Antibody substitutions against nucleoredoxin-like protein 2

The target is nucleoredoxin-like protein 2 isoform X2 from Dinothrombium tinctorium (residues unprefixed): MDLIENIQLVRKDGTQVSSSEVFSKQLIGFYFGAGWCAPCRIFTTLLADAYNQIKRDGHEFEIIYVSSDQNVQKFQSYFSELHGDWLAIPFRHEAIKALRQRFRIKGVPVLVIIRTDGTVITDEGRADIQAKGVHAFEHWISQAK

The starting antibody Fv (heavy chain H:, light chain L:, each numbered sequentially): VH: EVQLVESGGGLVQPKGSLKLSCAASGFTFSFYVMNWVRQAPGKGLEWVARIRPKEQGYVTYYADSVKDRFTISRDDSQSMLYLQMNNLKTEDTAMYYCVRGNSPYWGQGTSVTVSS VL: DIQMTQSPASLSASVGETVTITCRASGNIGNELAWFQQKQGKSPQLLVYNANILMDGVPSRFSGSGSGTQYSLKINSLQPEDFGSYYCQHSYTFSLTFGGGTKLEIK

Backbone model:
């Protein structure tokens, strides 16, 4: 996935992770959201629960938060308080705009599921999580070729 | 209801060969990364090998201690995991466990003894 | 690959005591750390995953903590059924790397 190549992704505690460490996963989820968005705050909790159980089941899944938060303080507060132990694009990094353009993002929340080779599995990941919870991952894998 | 049942263990002489099997049920086997983990008598747990699902090209990984002697493989149509063990050494004596993914589900194990 | 150093190798404690087992990773493992309990003659059982989340059915006297390279399993108010061996394990890389284990004997 070339759009995030050579980016230092961030954890909730502010430590950095090279984007190359994400490329070994089975699937990656780009989560487009913002703390000012009430539906995002609800969905984030559901996504965190499903994420934890997907990883418990032994699946290699990573989520990368792509923030539309208003400032870095709101980004940090929202990410640290409600998100799972996944990763984020650094606040206002140029990749955020590039990712929105690539996936034609018009609003939030949106969860886009991809293979690490860049193949898009679905842009309806939010609906899948809401309907299937932990079983969303097996649904996505069954659609991969 | 996830079940992993290992078989094929036994007594074998050094430099011999043995093939272990793991029958999986209660889940869609083809979706999961699978592993072999072993435990020598009275010792700790040691990861042996890993195989990724078809969508990741069935890529395999091995512990240095078994590299070039052991081959992990899978048959998704039969929900079977295999470990072909060649050129066996006495230090390969262990209980061998079939493990799904990052270790939430383990089989009961099959015992391998390598002895003259 | 990232190594796990677990300590202590053995531990003797009385019922009702509190014990702590530690694991140090040679590199940051992003909270992809699990704790297992193994009773004599049985397969290992997952207690804690993602560093601090208890499996369903695990008593609340067990807790996991830590981040980065330092992780701990704490057992409050030890019970007779808690004796056995404990292993930490990371899944951050391509392998399932285990710590050396801690044998917990109730005295």
């Amino acid at each position: 996935m070339d759009l995030i190549e050579n980016i230092q992704l961030v954890r909730k505690d502010g430590t950095q992770v090279s984007s190359s460490e994400v490329f070994s996963k089975q699937l990656i989820g780009f989560y487009f959201g913002a703390g000012w968005c009430a539906p995002c705050r609800i969905f984030t909790t559901l996504l965190a629960d499903a994420y934890n159980q997907i990883k418990r089941d032994g699946h290699e899944f990573e989520i990368i938060y792509v923030s539309s938060d208003q400032n870095v303080q709101k980004f940090q507060s929202y990410f640290s308080e409600l998100h799972g132990d996944w990763l984020a694009i650094p606040f206002r990094h140029e990749a955020i705009k590039a990712l929105r353009q690539r996936f034609r993002i018009k609003g939030v929340p949106v969860l886009v599921i991809i293979r690490t080779d860049g193949t898009v599995i679905t842009d309806e990941g939010r609906a899948d999580i809401q309907a299937k919870g932990v079983h969303a991952f097996e649904h996505w894998i069954s659609q991969a070729k | 209801e996830v079940q992993l049942v290992e078989s094929g263990g036994g007594l074998v002489q050094p430099k011999g060969s043995l093939k272990l099997s793991c029958a999986a049920s209660g889940f869609t086997f083809s979706f999961y990364v699978m592993n072999w983990v072993r435990q020598a008598p009275g010792k700790g747990l040691e990861w042996v090998a890993r195989i990724r699902p078809k969508e990741q090209g069935y890529v395999t990984y091995y512990a240095d201690s078994v590299k070039d002697r052991f081959t992990i493989s899978r048959d998704d149509s039969q929900s079977m995991l295999y470990l072909q063990m060649n050129n066996l050494k006495t230090e390969d004596t262990a209980m061998y466990y079939c493990v799904r993914g990052n270790s939430p589900y383990w089989g009961q194990g099959t015992s391998v003894t390598v002895s003259s | 690959d990232i190594q796990m150093t677990q300590s202590p190798a053995s531990l003797s404690a009385s019922v009702g005591e509190t014990v702590t087992i530690t694991c140090r990773a040679s590199g940051n493992i992003g909270n992809e750390l699990a704790w297992f309990q193994q009773k004599q003659g049985k397969s290992p059982q997952l207690l804690v995953y993602n560093a601090n989340i208890l499996m369903d059915g695990v008593p609340s006297r067990f807790s996991g903590s830590g981040s980065g390279t330092q992780y701990s399993l704490k057992i409050n108010s030890l019970q007779p059924e808690d004796f056995g061996s404990y292993y930490c394990q990371h899944s951050y890389t391509f392998s399932l790397t285990f710590g050396g284990g801690t044998k917990l004997e109730i005295k």

Every structure and outcome here comes from a model's prediction, not from an experiment.

1. The framework substitution L:Y49F is computed to be unfavorable relative to the starting design. L:Tyr49 lies against Asn52 and Arg56 on a target helix. Phenylalanine keeps the ring and lacks only the hydroxyl, which suggests that a polar tip suits these polar neighbors. The variant cannot be placed reliably on the target, so its contacts cannot confirm this.

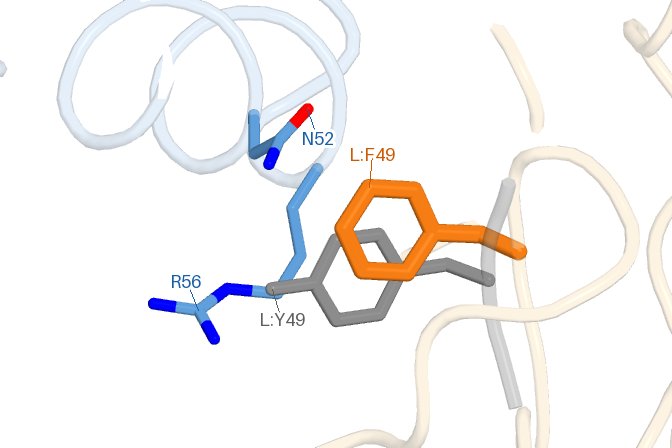
L:Y49F beside Asn52 and Arg56, with the old side chain in gray, the new one in orange and target residues in blue. Dashes in these pictures mark polar contacts in a single prediction; the discussion ignores those that don't recur across predictions.

2. In CDR-H2, H:R50L brings a large predicted loss. H:Arg50 forms a salt bridge with Glu60 in a target loop, a pairing that the shorter, uncharged leucine cannot make. With no dependable model of the new complex, it is unclear whether the cost lies in that bridge or in a structural role of the arginine within the antibody.

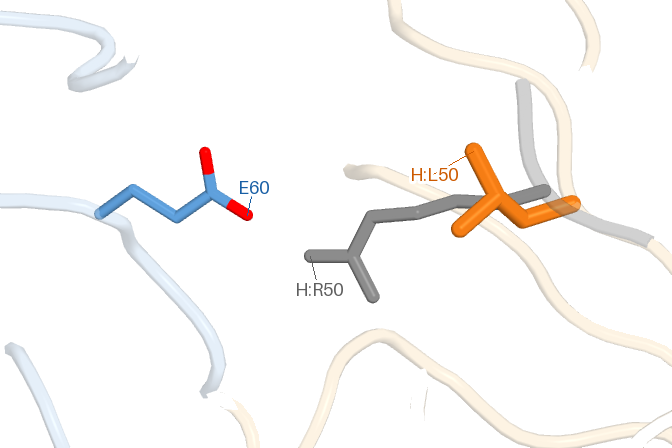
H:R50L beside the target's Glu60.

3. Combining H:F31I, H:R52E and H:P104A, one in each heavy-chain CDR, is expected to give a much weaker binder. Originally, H:Phe31 rests on Glu138, Ile141 and Ser142, H:Arg52 pairs with Glu60, and H:Pro104 meets Arg56 and Asp57. Repulsion between the new glutamate and Glu60 is a plausible cause, but the variant's placement is uncertain and no substitution is tested alone.

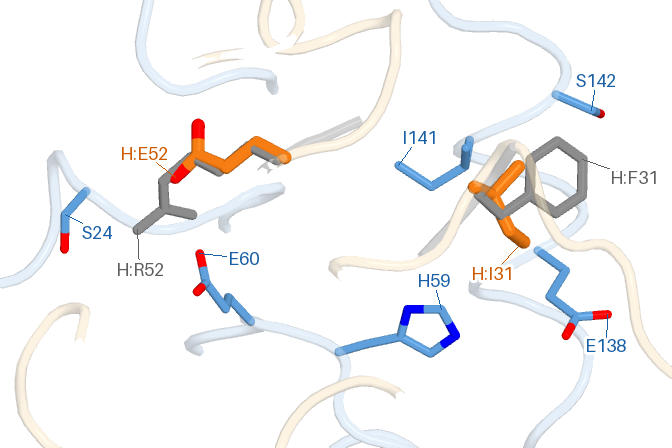
H:F31I and H:R52E, laid onto the earlier design's pose, near Glu60, Glu138, Ile141 and Ser142.

4. H:Y32D in CDR-H1, with H:N102Q and H:P104W in CDR-H3, is computed to be strongly unfavorable. H:Tyr32 hydrogen-bonds to His59 and Glu138, while H:Asn102 only grazes Gly58 and His59. Aspartate would bring negative charge toward Glu138, and tryptophan may crowd the proline's place by Arg56 and Asp57. Both ideas remain conjecture, since no clear binding geometry emerges.

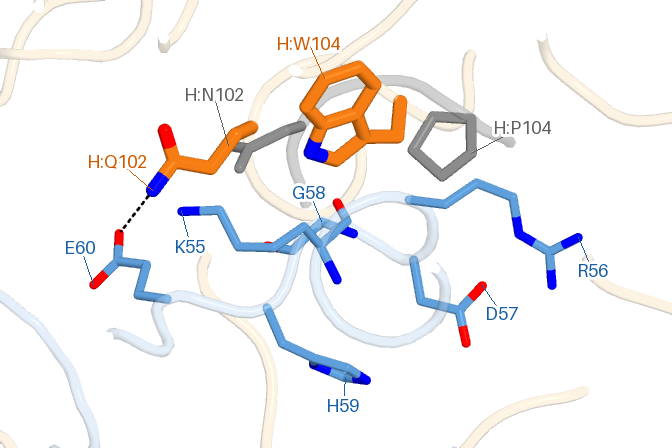
H:P104W and H:N102Q along the target stretch from Lys55 to Glu60.

5. A large predicted loss follows from the framework substitution L:Y49Q. Glutamine is polar but lacks the broad, flat face that tyrosine presents to Asn52 and Arg56. Its own contacts cannot be modelled with confidence, but the milder loss with phenylalanine suggests that both ring and hydroxyl contribute. The starting sequence remains the best design so far.

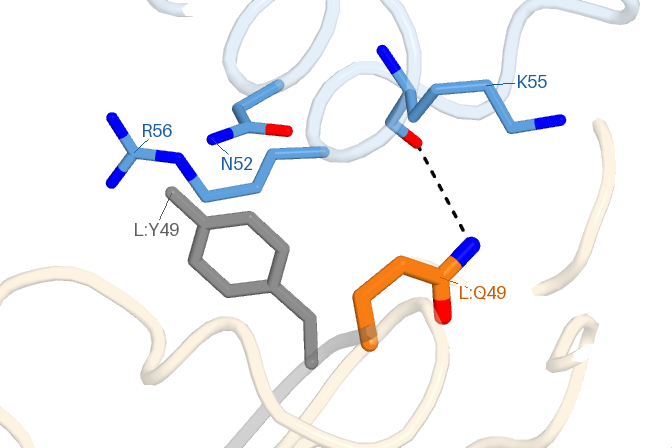
L:Y49Q near Asn52, Lys55 and Arg56.

6. With H:Q56L in CDR-H2, the design is expected to be a much stronger binder. Glutamine hydrogen-bonds to the Lys25 backbone and touches Gln26; leucine gives up that bond and lies against Gln26 and Glu60, perhaps covering the nonpolar stems of their side chains. Elsewhere, H:Tyr32 settles against Glu138, H:Asn102 bonds to the Lys55 backbone, and L:Leu46 reaches Arg56. The hydrogen bonds from H:Phe31 to Gln26 and H:Tyr32 to His59 disappear. So does the bridge from H:Arg50 to Glu60, which therefore may not explain design 2. This becomes the best design so far.

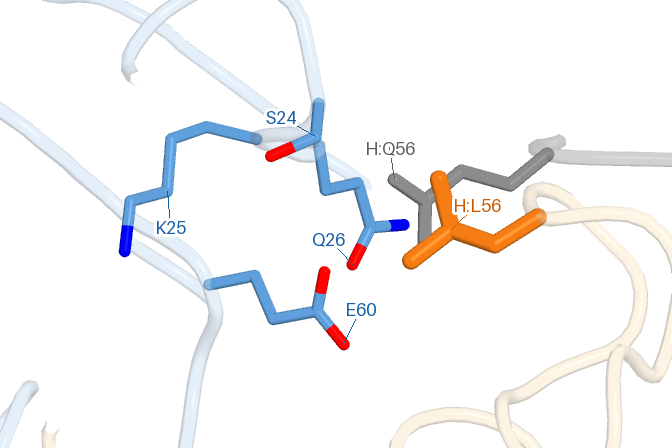
H:Q56L among Ser24, Lys25, Gln26 and Glu60.

7. Adding L:G30Y in CDR-L1 yields a predicted gain. Glycine scarcely reaches Arg11 and Asp85, whereas tyrosine rests against Arg11 on a target strand. Aromatic rings pair well with arginine's flat, charged group, which may account for the benefit. H:Asn102 also gains a bond between its backbone and that of Arg56, and L:Tyr49 reaches Gln53, while L:Asn31 loses its packing against Asp85. The substitution is carried forward with H:Q56L.

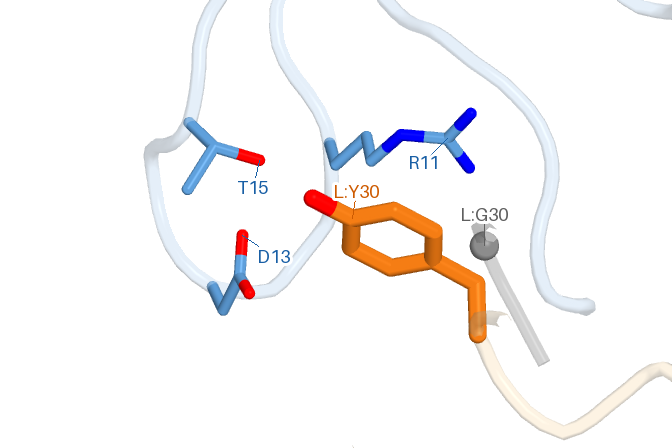
L:G30Y near Arg11, Asp13 and Thr15.

8. L:S95L in CDR-L3 is computed to be about neutral. Neither serine nor leucine makes lasting contact with the target, so the added hydrophobic surface has no evident partner. Neighboring L:Phe94 now touches Glu60 without a clear benefit, and the substitution is not kept.

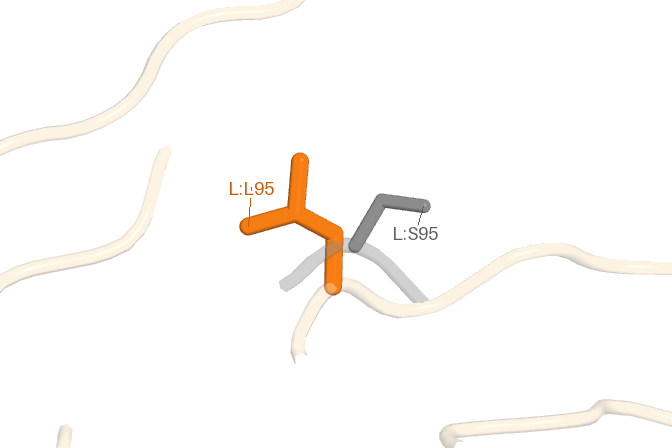
L:S95L, with no target residue close enough to be drawn.

9. The CDR-H3 substitution H:N102S is expected to make a weaker binder. In the best design so far, H:Asn102 hydrogen-bonds to the backbones of Lys55 and Arg56 and sits against Gly58. Serine only brushes this stretch, probably because it is too short to take over the amide's bond to Lys55. Asparagine stays.

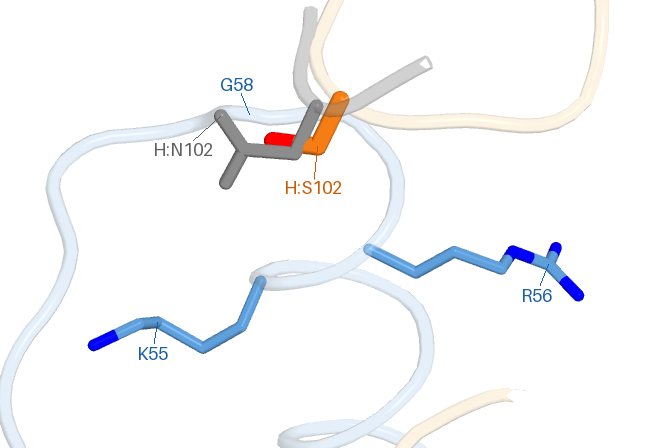
H:N102S beside Lys55, Arg56 and Gly58.

10. Together, H:E55S in CDR-H2 and H:S103G and H:P104V in CDR-H3 are computed to be favorable. H:Ser55 hydrogen-bonds to Gln26, which the glutamate hardly contacts. H:Gly103 gives up serine's marginal contact with Arg56, and H:Val104 leans on Arg56 as proline does. H:Tyr32 loses its packing against Asp57, and H:Asn102 its backbone bond to Arg56. The new hydrogen bond or a more flexible CDR-H3 could be responsible, but their effects cannot be separated. All three substitutions enter the best design so far.

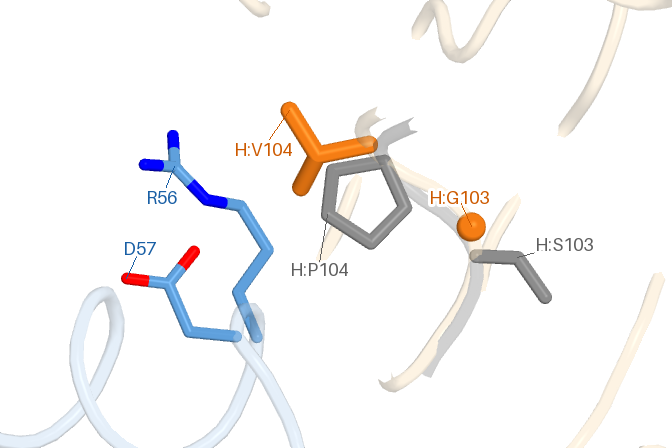
H:P104V and H:S103G beside Arg56 and Asp57.

11. H:Y32I in CDR-H1 produces a predicted loss. Tyrosine lies against His59 and Glu138 and hydrogen-bonds to the latter, while isoleucine makes only glancing contact with these residues and Asp57. The shorter, branched side chain seems unable to fill the space the ring occupies, and tyrosine is retained.

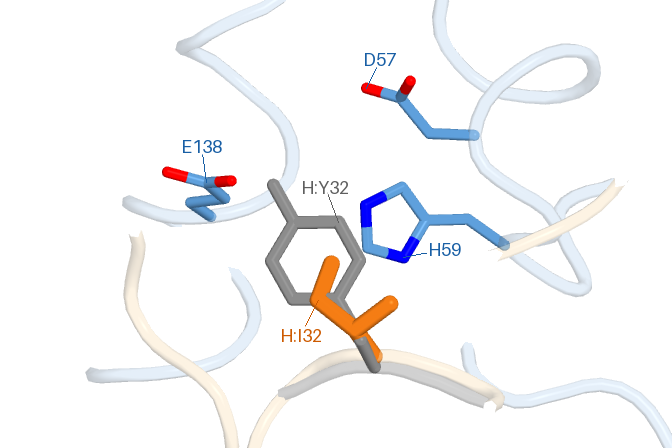
H:Y32I near Asp57, His59 and Glu138.

12. H:F31I and H:Y32W in CDR-H1, with L:E32D in CDR-L1, leave predicted binding about unchanged. H:Ile31 keeps Glu138 and Ile141 but loses Ser142, and H:Trp32 covers Asp57 and His59 without bonding to Glu138. The shorter L:Asp32 loses glutamate's salt bridge to Lys55, and the bridge from H:Arg100 to Asp57 also goes. The contacts do not explain why these losses are tolerated. None of the substitutions is adopted.

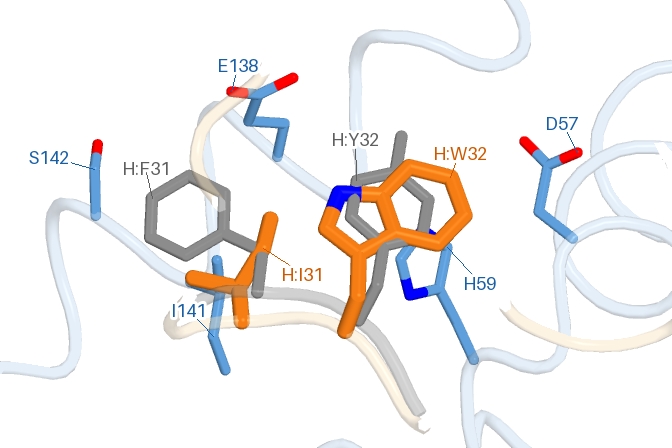
H:F31I and H:Y32W with Asp57, His59, Glu138, Ile141 and Ser142.

13. In CDR-L1, L:N31H gives neither a predicted gain nor a loss. Asparagine hydrogen-bonds to Asp85, and histidine preserves that bond while adding some packing against the same residue. Both can donate a hydrogen bond to a carboxylate, which may make them interchangeable here. The best design so far keeps asparagine.

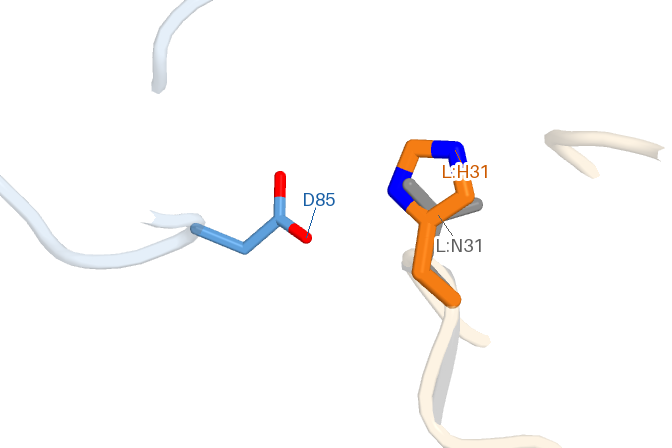
L:N31H beside Asp85.

14. The design carrying H:N102W in CDR-H3, L:Y30Q in CDR-L1 and L:N50L in CDR-L2 is expected to be a weaker binder. H:Trp102 keeps the bond to the Lys55 backbone and touches Gly58, L:Gln30 still meets Arg11, and L:Leu50 trades a hydrogen bond to Asn52 for packing. Meanwhile, L:Tyr49 loses contact with Gln53, and L:Tyr92 loses its hydrogen bond to Arg11. A looser fit around Arg11 may contribute, though no single substitution can be blamed. The set is dropped.

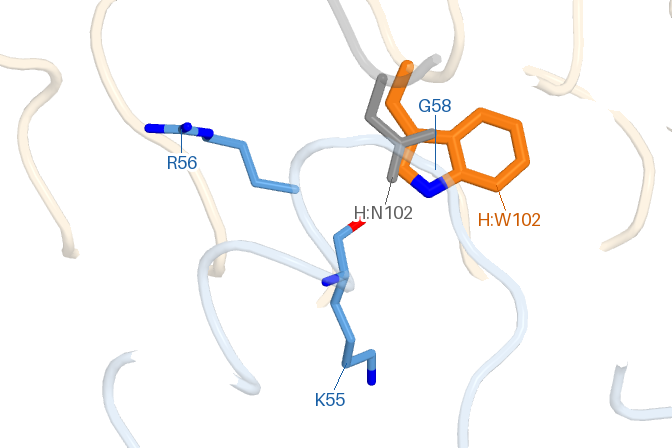
H:N102W near Lys55, Arg56 and Gly58.

15. L:N50I in CDR-L2 is computed to make little difference. Isoleucine rests against Asn52 where asparagine hydrogen-bonds to it, so nonpolar contact can apparently stand in for that bond. This hints that the similar leucine is not the main problem in design 14. The best design so far is unchanged.

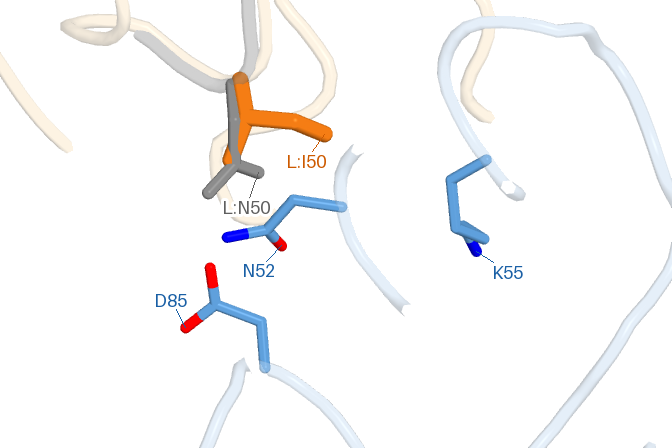
L:N50I with Asn52, Lys55 and Asp85.

16. With H:Y32F in CDR-H1, the design is expected to bind about equally well. Phenylalanine loses the hydrogen bond to Glu138 but lies against Asp57, His59 and Glu138. Set beside isoleucine in design 11, this suggests that the ring matters more than the hydroxyl. The same exchange is unfavorable at L:Tyr49, so a hydroxyl's value depends on its surroundings. H:Tyr32 is kept.

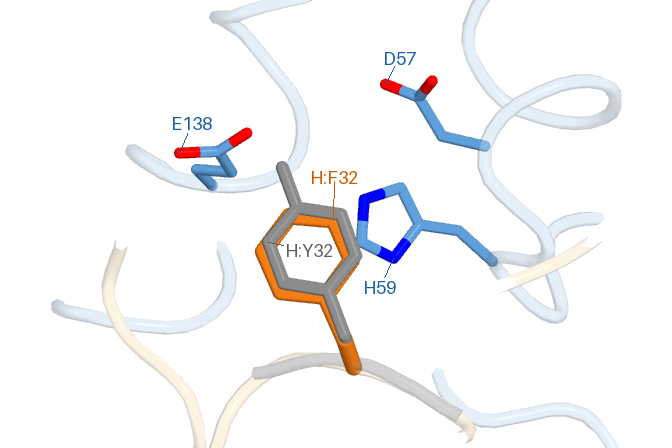
H:Y32F near Asp57, His59 and Glu138.

17. L:Y49A in the framework, L:N50S in CDR-L2 and L:Y92D in CDR-L3 together cause a large predicted loss. L:Ala49 keeps Arg56 but loses Asn52 and Gln53, L:Ser50 no longer bonds to Asn52, and L:Asp92 loses tyrosine's bond to Arg11 despite its complementary charge. H:Arg52 loses its bond to the Ser24 backbone, although H:Tyr32 regains Asp57 and H:Asn102 its backbone bond to Arg56. Designs 1 and 5 make the removal of L:Tyr49 a likely contributor, but its share is unknown. These substitutions are discarded.

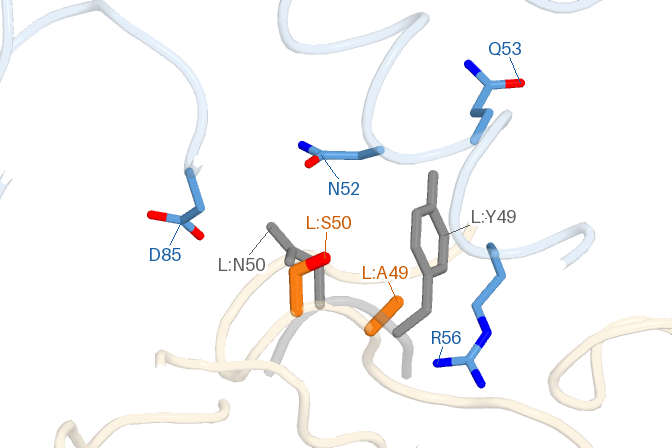
L:Y49A and L:N50S with Asn52, Gln53, Arg56 and Asp85.

Design 10 is the best overall and is expected to be a much stronger binder than the start. It carries H:E55S, H:Q56L, H:S103G, H:P104V and L:G30Y: VH: EVQLVESGGGLVQPKGSLKLSCAASGFTFSFYVMNWVRQAPGKGLEWVARIRPKSLGYVTYYADSVKDRFTISRDDSQSMLYLQMNNLKTEDTAMYYCVRGNGVYWGQGTSVTVSS VL: DIQMTQSPASLSASVGETVTITCRASGNIYNELAWFQQKQGKSPQLLVYNANILMDGVPSRFSGSGSGTQYSLKINSLQPEDFGSYYCQHSYTFSLTFGGGTKLEIK

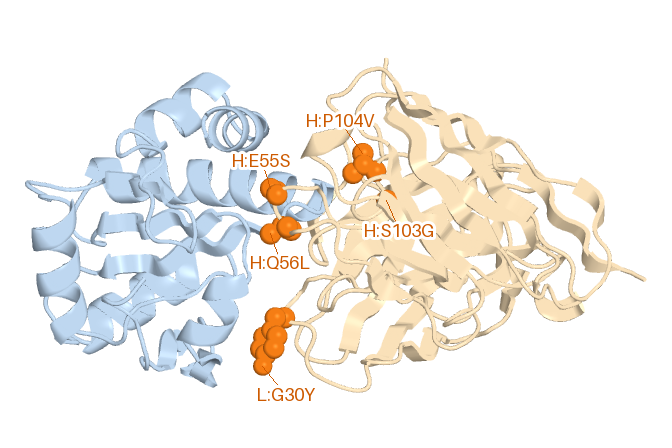
The whole final complex, with the target in pale blue, the binder in pale orange and side chains that differ from the start as orange spheres.

Against this largely polar site, the predictions favor aromatic and aliphatic side chains laid against long polar ones. The clearest gains come from leucine at H:56, against Gln26 and Glu60, and tyrosine at L:30, against Arg11. They also favor tyrosine at L:49 over Asn52, Gln53 and Arg56, an aromatic ring at H:32 beside His59, and asparagine over serine at H:102 for reaching the Lys55 backbone. H:Ser55, H:Gly103 and H:Val104 are supported only as a group.

Around these positions, the modelled interface pairs H:Arg52 with Glu60, H:Arg100 with Asp57, L:Glu32 with Lys55 and L:Tyr92 with Arg11, while H:Phe31 covers the helix around Ile141, though none is tested alone. There is latitude for histidine at L:31, isoleucine at L:50 and leucine at L:95. The predictions disfavor replacing L:Tyr49, exchanging H:Arg50 for leucine, removing the ring at H:32 and shortening H:Asn102. New acidic residues at H:32, H:52 or L:92 also warrant caution, since each appears in a combination with a large predicted loss.